Client: Here is the target, a retroviral aspartyl protease from Eubacteriales, possibly just one domain: MNIYYYDKLICTSIRITSNGNTKIINNVVIDTGAVESILSSIAVKDIGIKITASDKTAVTRGAGGGKMRFFYKTIDELEIGDTILKNVKMDFGNIDPSGEINGLIGLDLLKLLHAVIDIDIPFIYLKRD

And here is the starting minibinder: HPPVTRAEAREAILDILDMFPERPRLLGFEFENGPRQTTVLFAFRYRNDAGEIRDQVSTVFVR

Modelled complex:
């Protein structure tokens, strides 16, 4: 799957489908330091993904005193590279108030995809069974 | 993973409730410290999109 440098970060684009609406999300960082993947709540509000009263939520306690708030939603489809994942539980939060970074692909998705990251080309190879 | 105090659990709830356009009213909560995260169950009162007052139970995880 294709990846690219954006502001010295390794990024990709993904396609998400929720409630019959489809959007391409650009500038999603490949982050092997993240245990869980997360998408920008700002980047997805125009396709109707927003916090509701019934959503489960989380707060992280940062080492520097920073806190991050997020909510969980199950989306219909997540397409990354040639892989389509269905009924995917995703985290959503305000990860970058500037709007330049629209998400993080963490170890949870990278393991599910069997990803091998080449940082030189750059490129991600998805290993087959 | 440090345990969460009752005050910290309440603060986490209030941080979540600030995500709503009209901040819901907290009715009560309970929490349980676990090895990887704290689970906080809370009840709150909010106004839905139809303008109706509803009570809801939800979860915030603290990590």
């Amino acid at each position: 799957m294709n990846i690219y440098y954006y502001d010295k970060l390794i990024c990709t684009s993904i396609r998400i489908t929720s409630n019959g609406n489809t959007k391409i999300i650009n500038n999603v960082v490949i982050d092997t330091g993240a245990v869980e993947s997360i998408l920008s709540s700002i980047a997805v509000k125009d396709i109707g993904i927003k916090i509701t009263a019934s959503d489960k939520t989380a707060v992280t306690r940062g080492a520097g005193g920073g806190k991050m708030r997020f909510f969980y939603k199950t989306i219909d489809e997540l397409e990354i590279g040639d892989t389509i994942l269905k009924n995917v539980k995703m985290d959503f939060g305000n990860i970058d108030p500037s709007g330049e970074i629209n998400g993080l692909i963490g170890l949870d998705l990278l393991k599910l995809l069997h990803a091998v990251i080449d940082i030189d080309i750059p490129f991600i190879y998805l290993k087959r069974d | 993973h440090p345990p969460v105090t009752r005050a910290e659990a309440r603060e986490a709830i209030l941080d979540i409730l600030d995500m709503f356009p009209e901040r819901p009213r907290l009715l009560g909560f309970e929490f349980e410290n676990g090895p990887r995260q704290t689970t906080v169950l809370f009840a709150f009162r909010y106004r839905n999109d139809a303008g109706e007052i509803r009570d809801q139970v939800s979860t915030v995880f603290v990590r």

Where do they meet?

Consultant: Along the target's strand from Thr57 to Arg61, with the neighboring strand from Met68 to Tyr72 and nearby loops. The binder's third strand pairs with the first of these through backbone hydrogen bonds at binder Thr59, Phe61 and Arg63. Its first helix lies over target Val59 and Arg69, while its Phe20, Phe44 and Tyr46 gather around target Ala53. All structures and binding outcomes here are computed, not measured.

Client: What does Phe44→Lys/Val60→Ala/Val62→Ile do to the binder?

Consultant: Predicted binding is about the same. In the second strand, Lys44 still lies against target Ala53 and adds a hydrogen bond to its backbone. In the third, Ala60 gives up most of valine's contact with target Thr57 and Ala58, while Ile62 reaches target Val59 as well as Arg61. Gains and losses may cancel, and the start remains the working design.

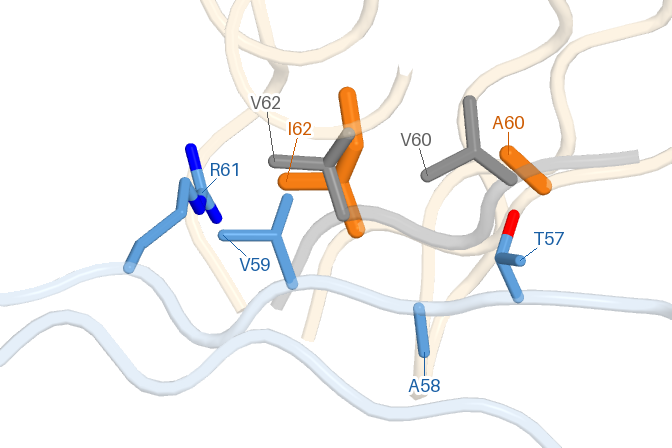
Val62→Ile and Val60→Ala beside target Thr57, Ala58, Val59 and Arg61, with old side chains gray, new ones orange and target residues blue. Only one of the repeated predictions is pictured each time, with dashes for its possible hydrogen bonds; a bond that most other predictions lack is treated as absent in the text.

Client: And Ala12→Met/Phe20→Leu/Arg63→Ile?

Consultant: This mutant is predicted to bind far more weakly, with no reliable placement on the target. Originally, helix residue Ala12 touches target Val59, loop residue Phe20 covers target Ile51 to Ala53, and Arg63 makes a salt bridge with target Glu36 and a hydrogen bond to Tyr72. Isoleucine can make neither side-chain bond, but any of the mutations could be responsible.

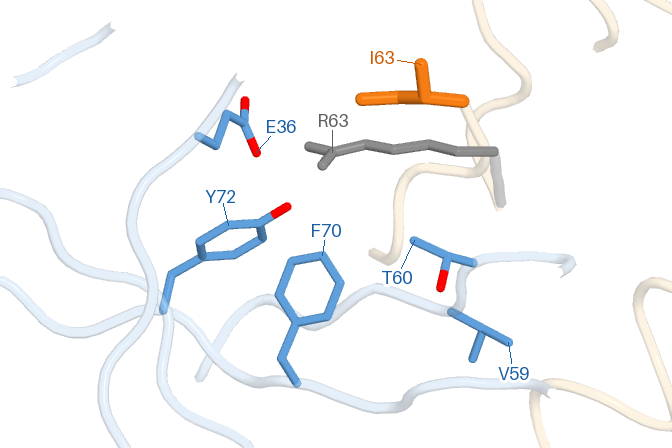
Arg63→Ile, laid onto the earlier design's pose, near target Glu36, Val59, Thr60, Phe70 and Tyr72.

Client: What about Asp15→Trp, in the helix?

Consultant: It is predicted to bind more tightly. Aspartate forms a salt bridge with target Lys67 and rests against Arg69. Tryptophan keeps the hydrogen bond to Arg69 through the backbone and spreads across target Val59, Lys67, Met68 and Arg69. Lysine and arginine have long hydrocarbon stems that suit an aromatic ring, and covering them apparently outweighs losing the salt bridges from both Asp15 and binder Glu11. This becomes the working design.

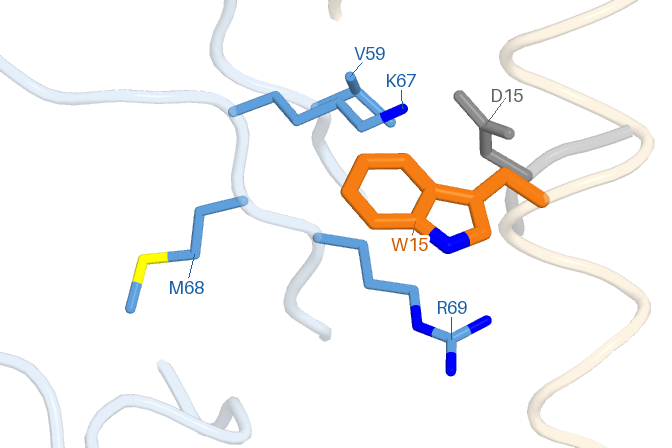
Asp15→Trp among target Val59, Lys67, Met68 and Arg69.

Client: With Trp15 in place, how does Ser58→Asp fare?

Consultant: Much weaker binding is predicted. Ser58, in the binder's third strand, hydrogen-bonds to the backbone of target Asp55. Aspartate loses that bond and only grazes target Ala53, Asp55 and Lys56. A likely reason is that serine's hydroxyl can donate a hydrogen bond and a carboxylate cannot. The negative charge near Asp55 may also hurt.

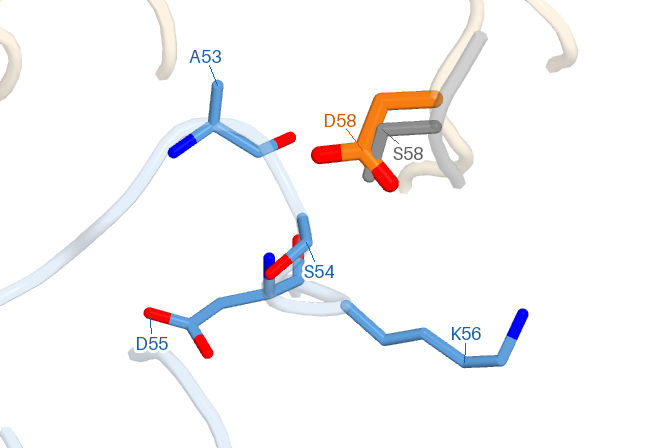
Ser58→Asp beside target Ala53, Ser54, Asp55 and Lys56.

Client: What happens with Pro2→Arg/Trp15→Asp/Val60→Leu?

Consultant: It is predicted to bind more weakly than the working design. Asp15 recovers the salt bridge to target Lys67 but surrenders the ring's broad coverage. Near the binder's N-terminus, where proline has no steady contact, Arg2 forms a backbone hydrogen bond with target Arg61, bringing like charges together. Leu60 touches target Thr57 and Ala58 but not Val59. Losing tryptophan is the likeliest cause, given its earlier effect.

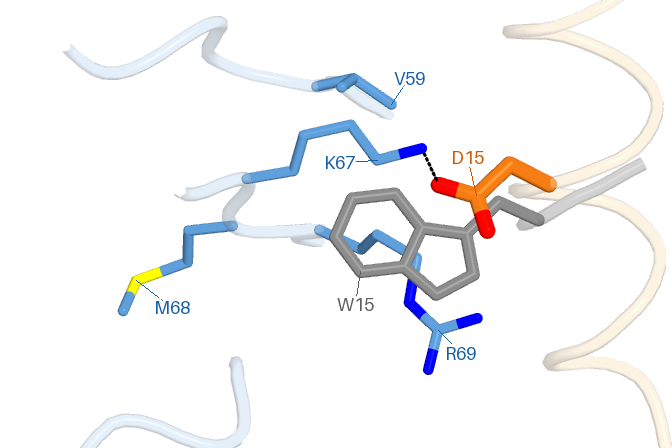
Trp15→Asp near target Val59, Lys67, Met68 and Arg69.

Client: And Pro2→Arg alone?

Consultant: The prediction hardly moves. Arg2 lies against target Arg61 and again bonds to it through the backbone, while binder Arg63 loses its salt bridge to target Glu36. That loss and the repulsion between arginines may offset the new contact. The working design keeps proline.

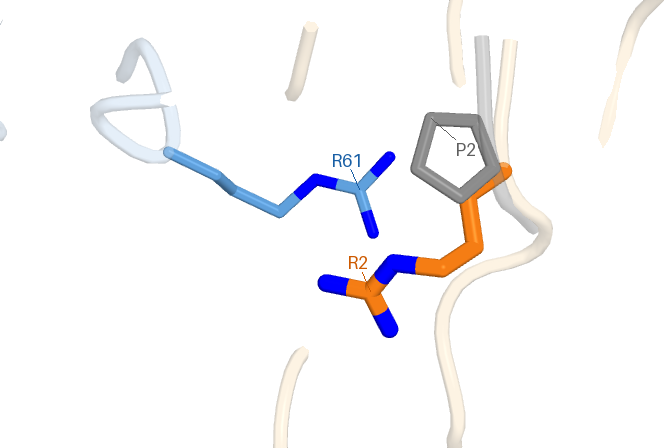
Pro2→Arg next to target Arg61.

Client: What does Arg25→Glu do?

Consultant: Binding is predicted to stay much as it is. This position is in the binder's first strand, and neither residue has lasting contact with the target, which probably explains why even a charge reversal matters so little.

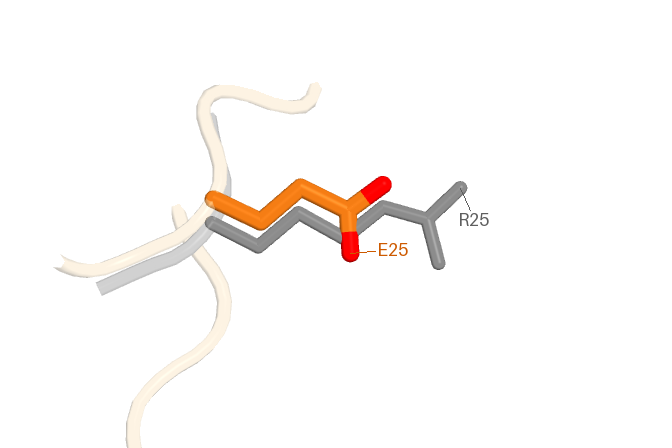
Arg25→Glu, with no target residue close enough to draw.

Client: How about Phe20→Trp?

Consultant: Predicted binding is essentially unchanged. Tryptophan keeps phenylalanine's contacts with target Thr52 and Ala53 but loses Ile51. This loop position seems to accept a larger ring without profiting from it, so Phe20 stays.

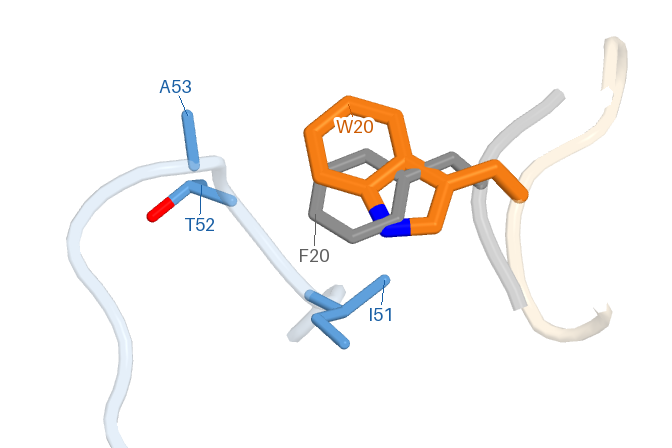
Phe20→Trp beside target Ile51, Thr52 and Ala53.

Client: And Pro2→Arg/Trp15→Asp/Arg25→Glu?

Consultant: That combination is predicted to bind far more weakly. Arg2 again meets target Arg61, and Glu25 stays clear of the target. Binder Asp15 and Glu11 both regain salt bridges to target Lys67, but position 15 no longer covers target Val59 or Met68. Since the other mutations are each neutral alone, losing the ring is probably the main cost, though the contacts don't explain why the drop is so large.

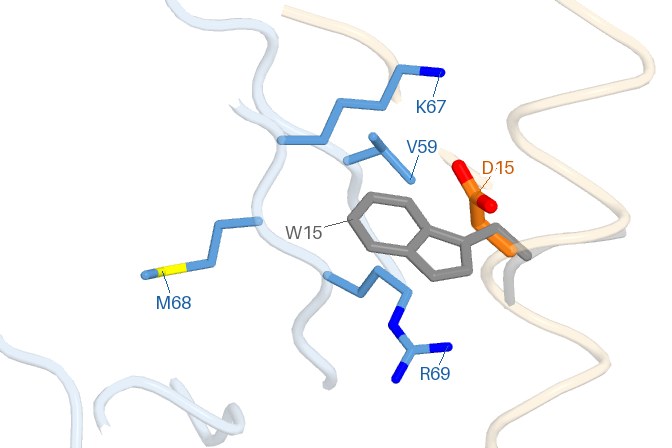
Trp15→Asp with target Val59, Lys67, Met68 and Arg69.

Client: What about Trp15→Glu/Tyr46→Trp/Ser58→Ile?

Consultant: Far weaker binding is predicted, and the model cannot settle on a pose. The mutant removes the ring at 15 and the hydroxyl that bonds to target Asp55, and enlarges the second-strand residue resting on target Ala53. The first two changes fit earlier losses, but the effect of Trp46 cannot be separated from theirs.

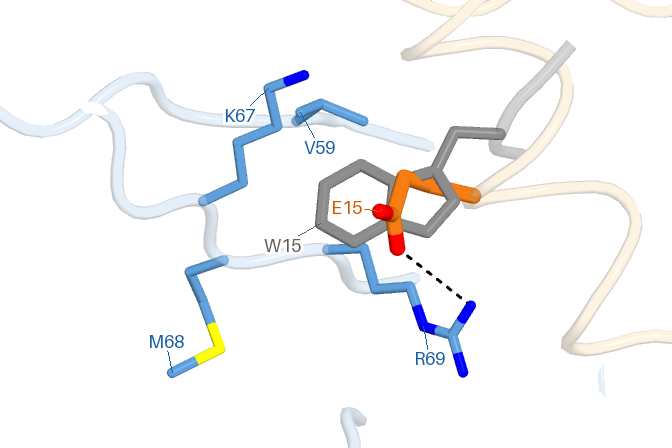
Trp15→Glu near target Val59, Lys67, Met68 and Arg69.

Client: How does Trp15→Val/Phe44→Leu/Phe61→Tyr compare?

Consultant: It is predicted to bind more weakly. Val15 holds on to target Arg69 alone, suggesting that a hydrophobic residue here also needs reach. Leu44 only skims target Ala53. Tyr61 preserves phenylalanine's strand pairing and its contacts with target Lys56, Ala58 and Tyr72. That points toward positions 15 and 44, without isolating either.

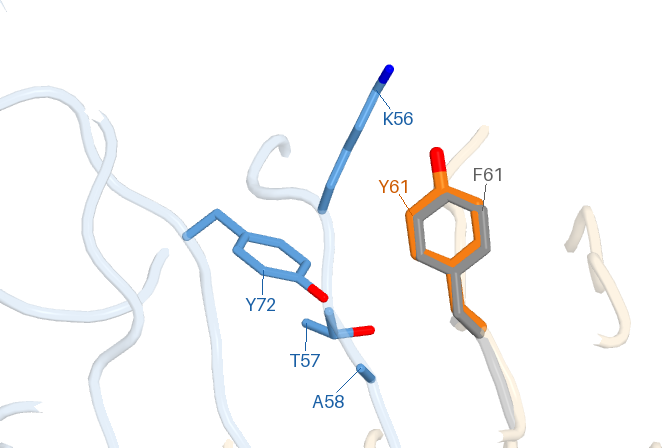
Phe61→Tyr among target Lys56, Thr57, Ala58 and Tyr72.

Client: And Glu8→Asn/Phe61→Trp/Arg63→Ser?

Consultant: The mutant is predicted to bind much more weakly, with no trustworthy complex to inspect. Glu8, in the helix, scarcely reaches target Arg61, so the strand mutations are likelier suspects. Tryptophan may be too bulky for Phe61's place beside target Tyr72, and serine is probably too short to replace Arg63's bonds to target Glu36 and Tyr72.

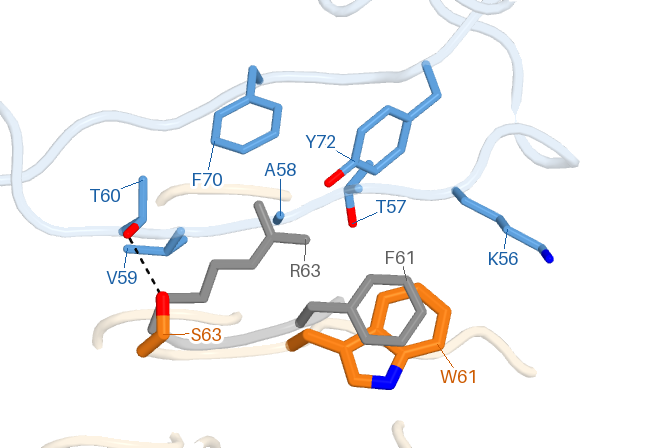
Phe61→Trp and Arg63→Ser near target Lys56 to Thr60, Phe70 and Tyr72.

Client: What does Glu8→Asp/Ile16→Arg/Val62→Phe give?

Consultant: Predicted binding is far weaker, and the pose is uncertain. In the working design, helix residue Ile16 sits on target Thr57 and Val59, and Val62 leans on target Arg61. Arginine could bury a charge in the former patch, and phenylalanine could crowd the paired strands. Shortening the peripheral Glu8 seems less important, but all of this is inference.

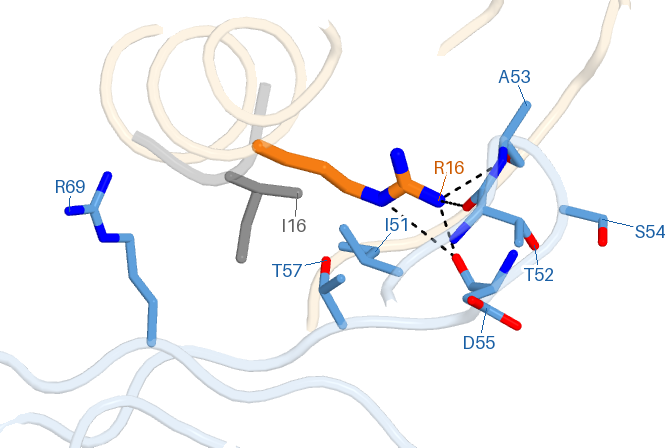
Ile16→Arg near target Ile51 to Asp55, Thr57 and Arg69.

Client: What about Pro2→Arg/Gln56→Ala/Val60→Leu?

Consultant: This one is predicted to bind more tightly. In the third strand, Leu60 touches target Thr57, Ala58 and Val59, just as valine does, and Ala56 largely gives up glutamine's contact with target Ala53. Arg2 sits near the like charge of target Arg61. The contacts don't account for the gain. Leucine may fill the space better, or alanine may relieve crowding, but neither appears alone, and Arg2 by itself is neutral. All three mutations enter the working design, alongside Trp15.

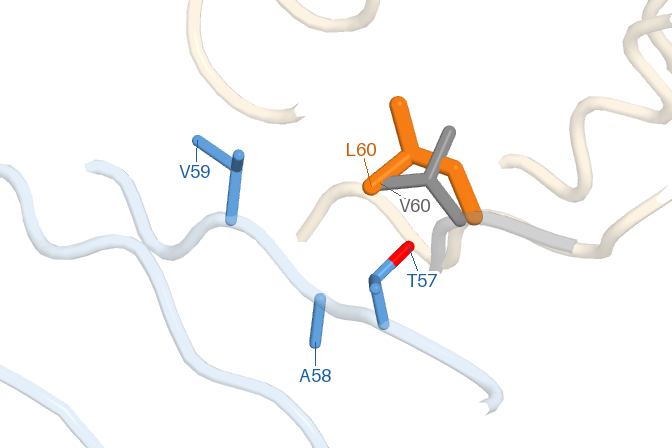
Val60→Leu against target Thr57, Ala58 and Val59.

Client: On that background, what does Phe44→Met do?

Consultant: It leaves predicted binding about level. Methionine lies against target Ala53 as phenylalanine does, so a ring seems unnecessary here. Other contacts shuffle: binder Asp18 gains a salt bridge to target Arg69, for instance, while binder Asp49 loses one to target Lys50. The working design retains Phe44.

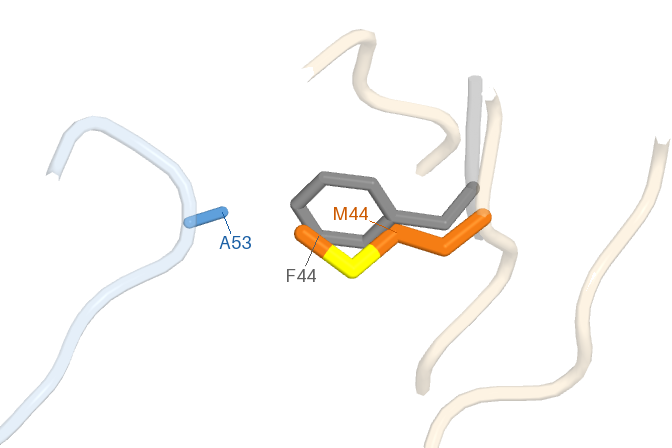
Phe44→Met beside target Ala53.

Client: And Val62→Lys?

Consultant: Weaker binding is predicted. Lysine loses valine's contact with target Arg61 and merely brushes target Val59, and the neighboring binder Arg63 loses its backbone hydrogen bond to Arg61. Valine favors a strand conformation, whereas a flexible, positive side chain near an arginine may fray this end of the pairing. Val62 stays.

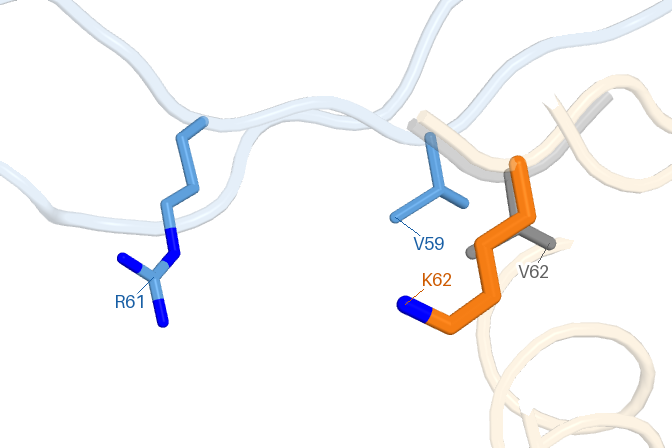
Val62→Lys near target Val59 and Arg61.

Client: Which design comes out best overall?

Consultant: The one carrying Pro2→Arg/Asp15→Trp/Gln56→Ala/Val60→Leu. It is predicted to bind far more tightly than the start, with a confidently modelled interface. Its sequence is: HRPVTRAEAREAILWILDMFPERPRLLGFEFENGPRQTTVLFAFRYRNDAGEIRDAVSTLFVR

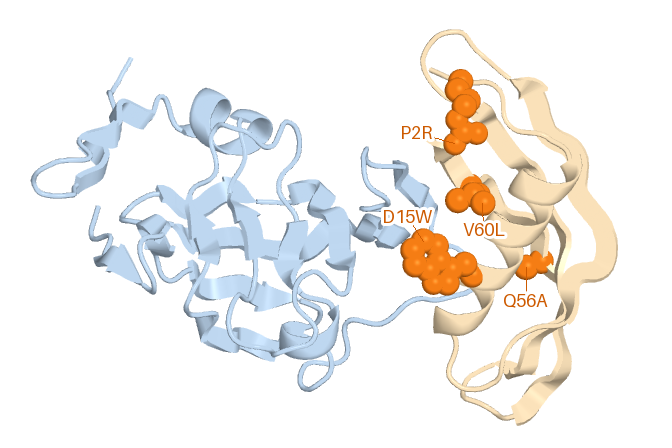
The final complex, with the target pale blue, the binder pale orange and the side chains that differ from the start as orange spheres.

Client: So what does this target want from a binder?

Consultant: The predictions favor a strand paired with target Thr57 to Arg61, backed by a helix with a large aromatic at binder position 15. Tryptophan there covers target Val59 and Lys67 to Arg69, and every mutant replacing it with an acid or valine fares worse. Along the binder strand, they favor a small hydrogen-bond donor at 58 and an uncharged aliphatic residue at 62, and argue against Asp58 and Lys62. Leu60 and Ala56 are favored as part of a combination.

The best design also keeps Phe61 against target Tyr72, Arg63 reaching target Glu36, and hydrophobic Ile16 and Met19 on the helix. Mutants carrying Trp61, Arg16 or a replacement for Arg63 lose their pose, so those changes are best avoided, though none appears alone. Binder positions 20 and 44 tolerate some other bulky hydrophobic residues beside target Ala53, and the single changes at 2 and 25 make little predicted difference.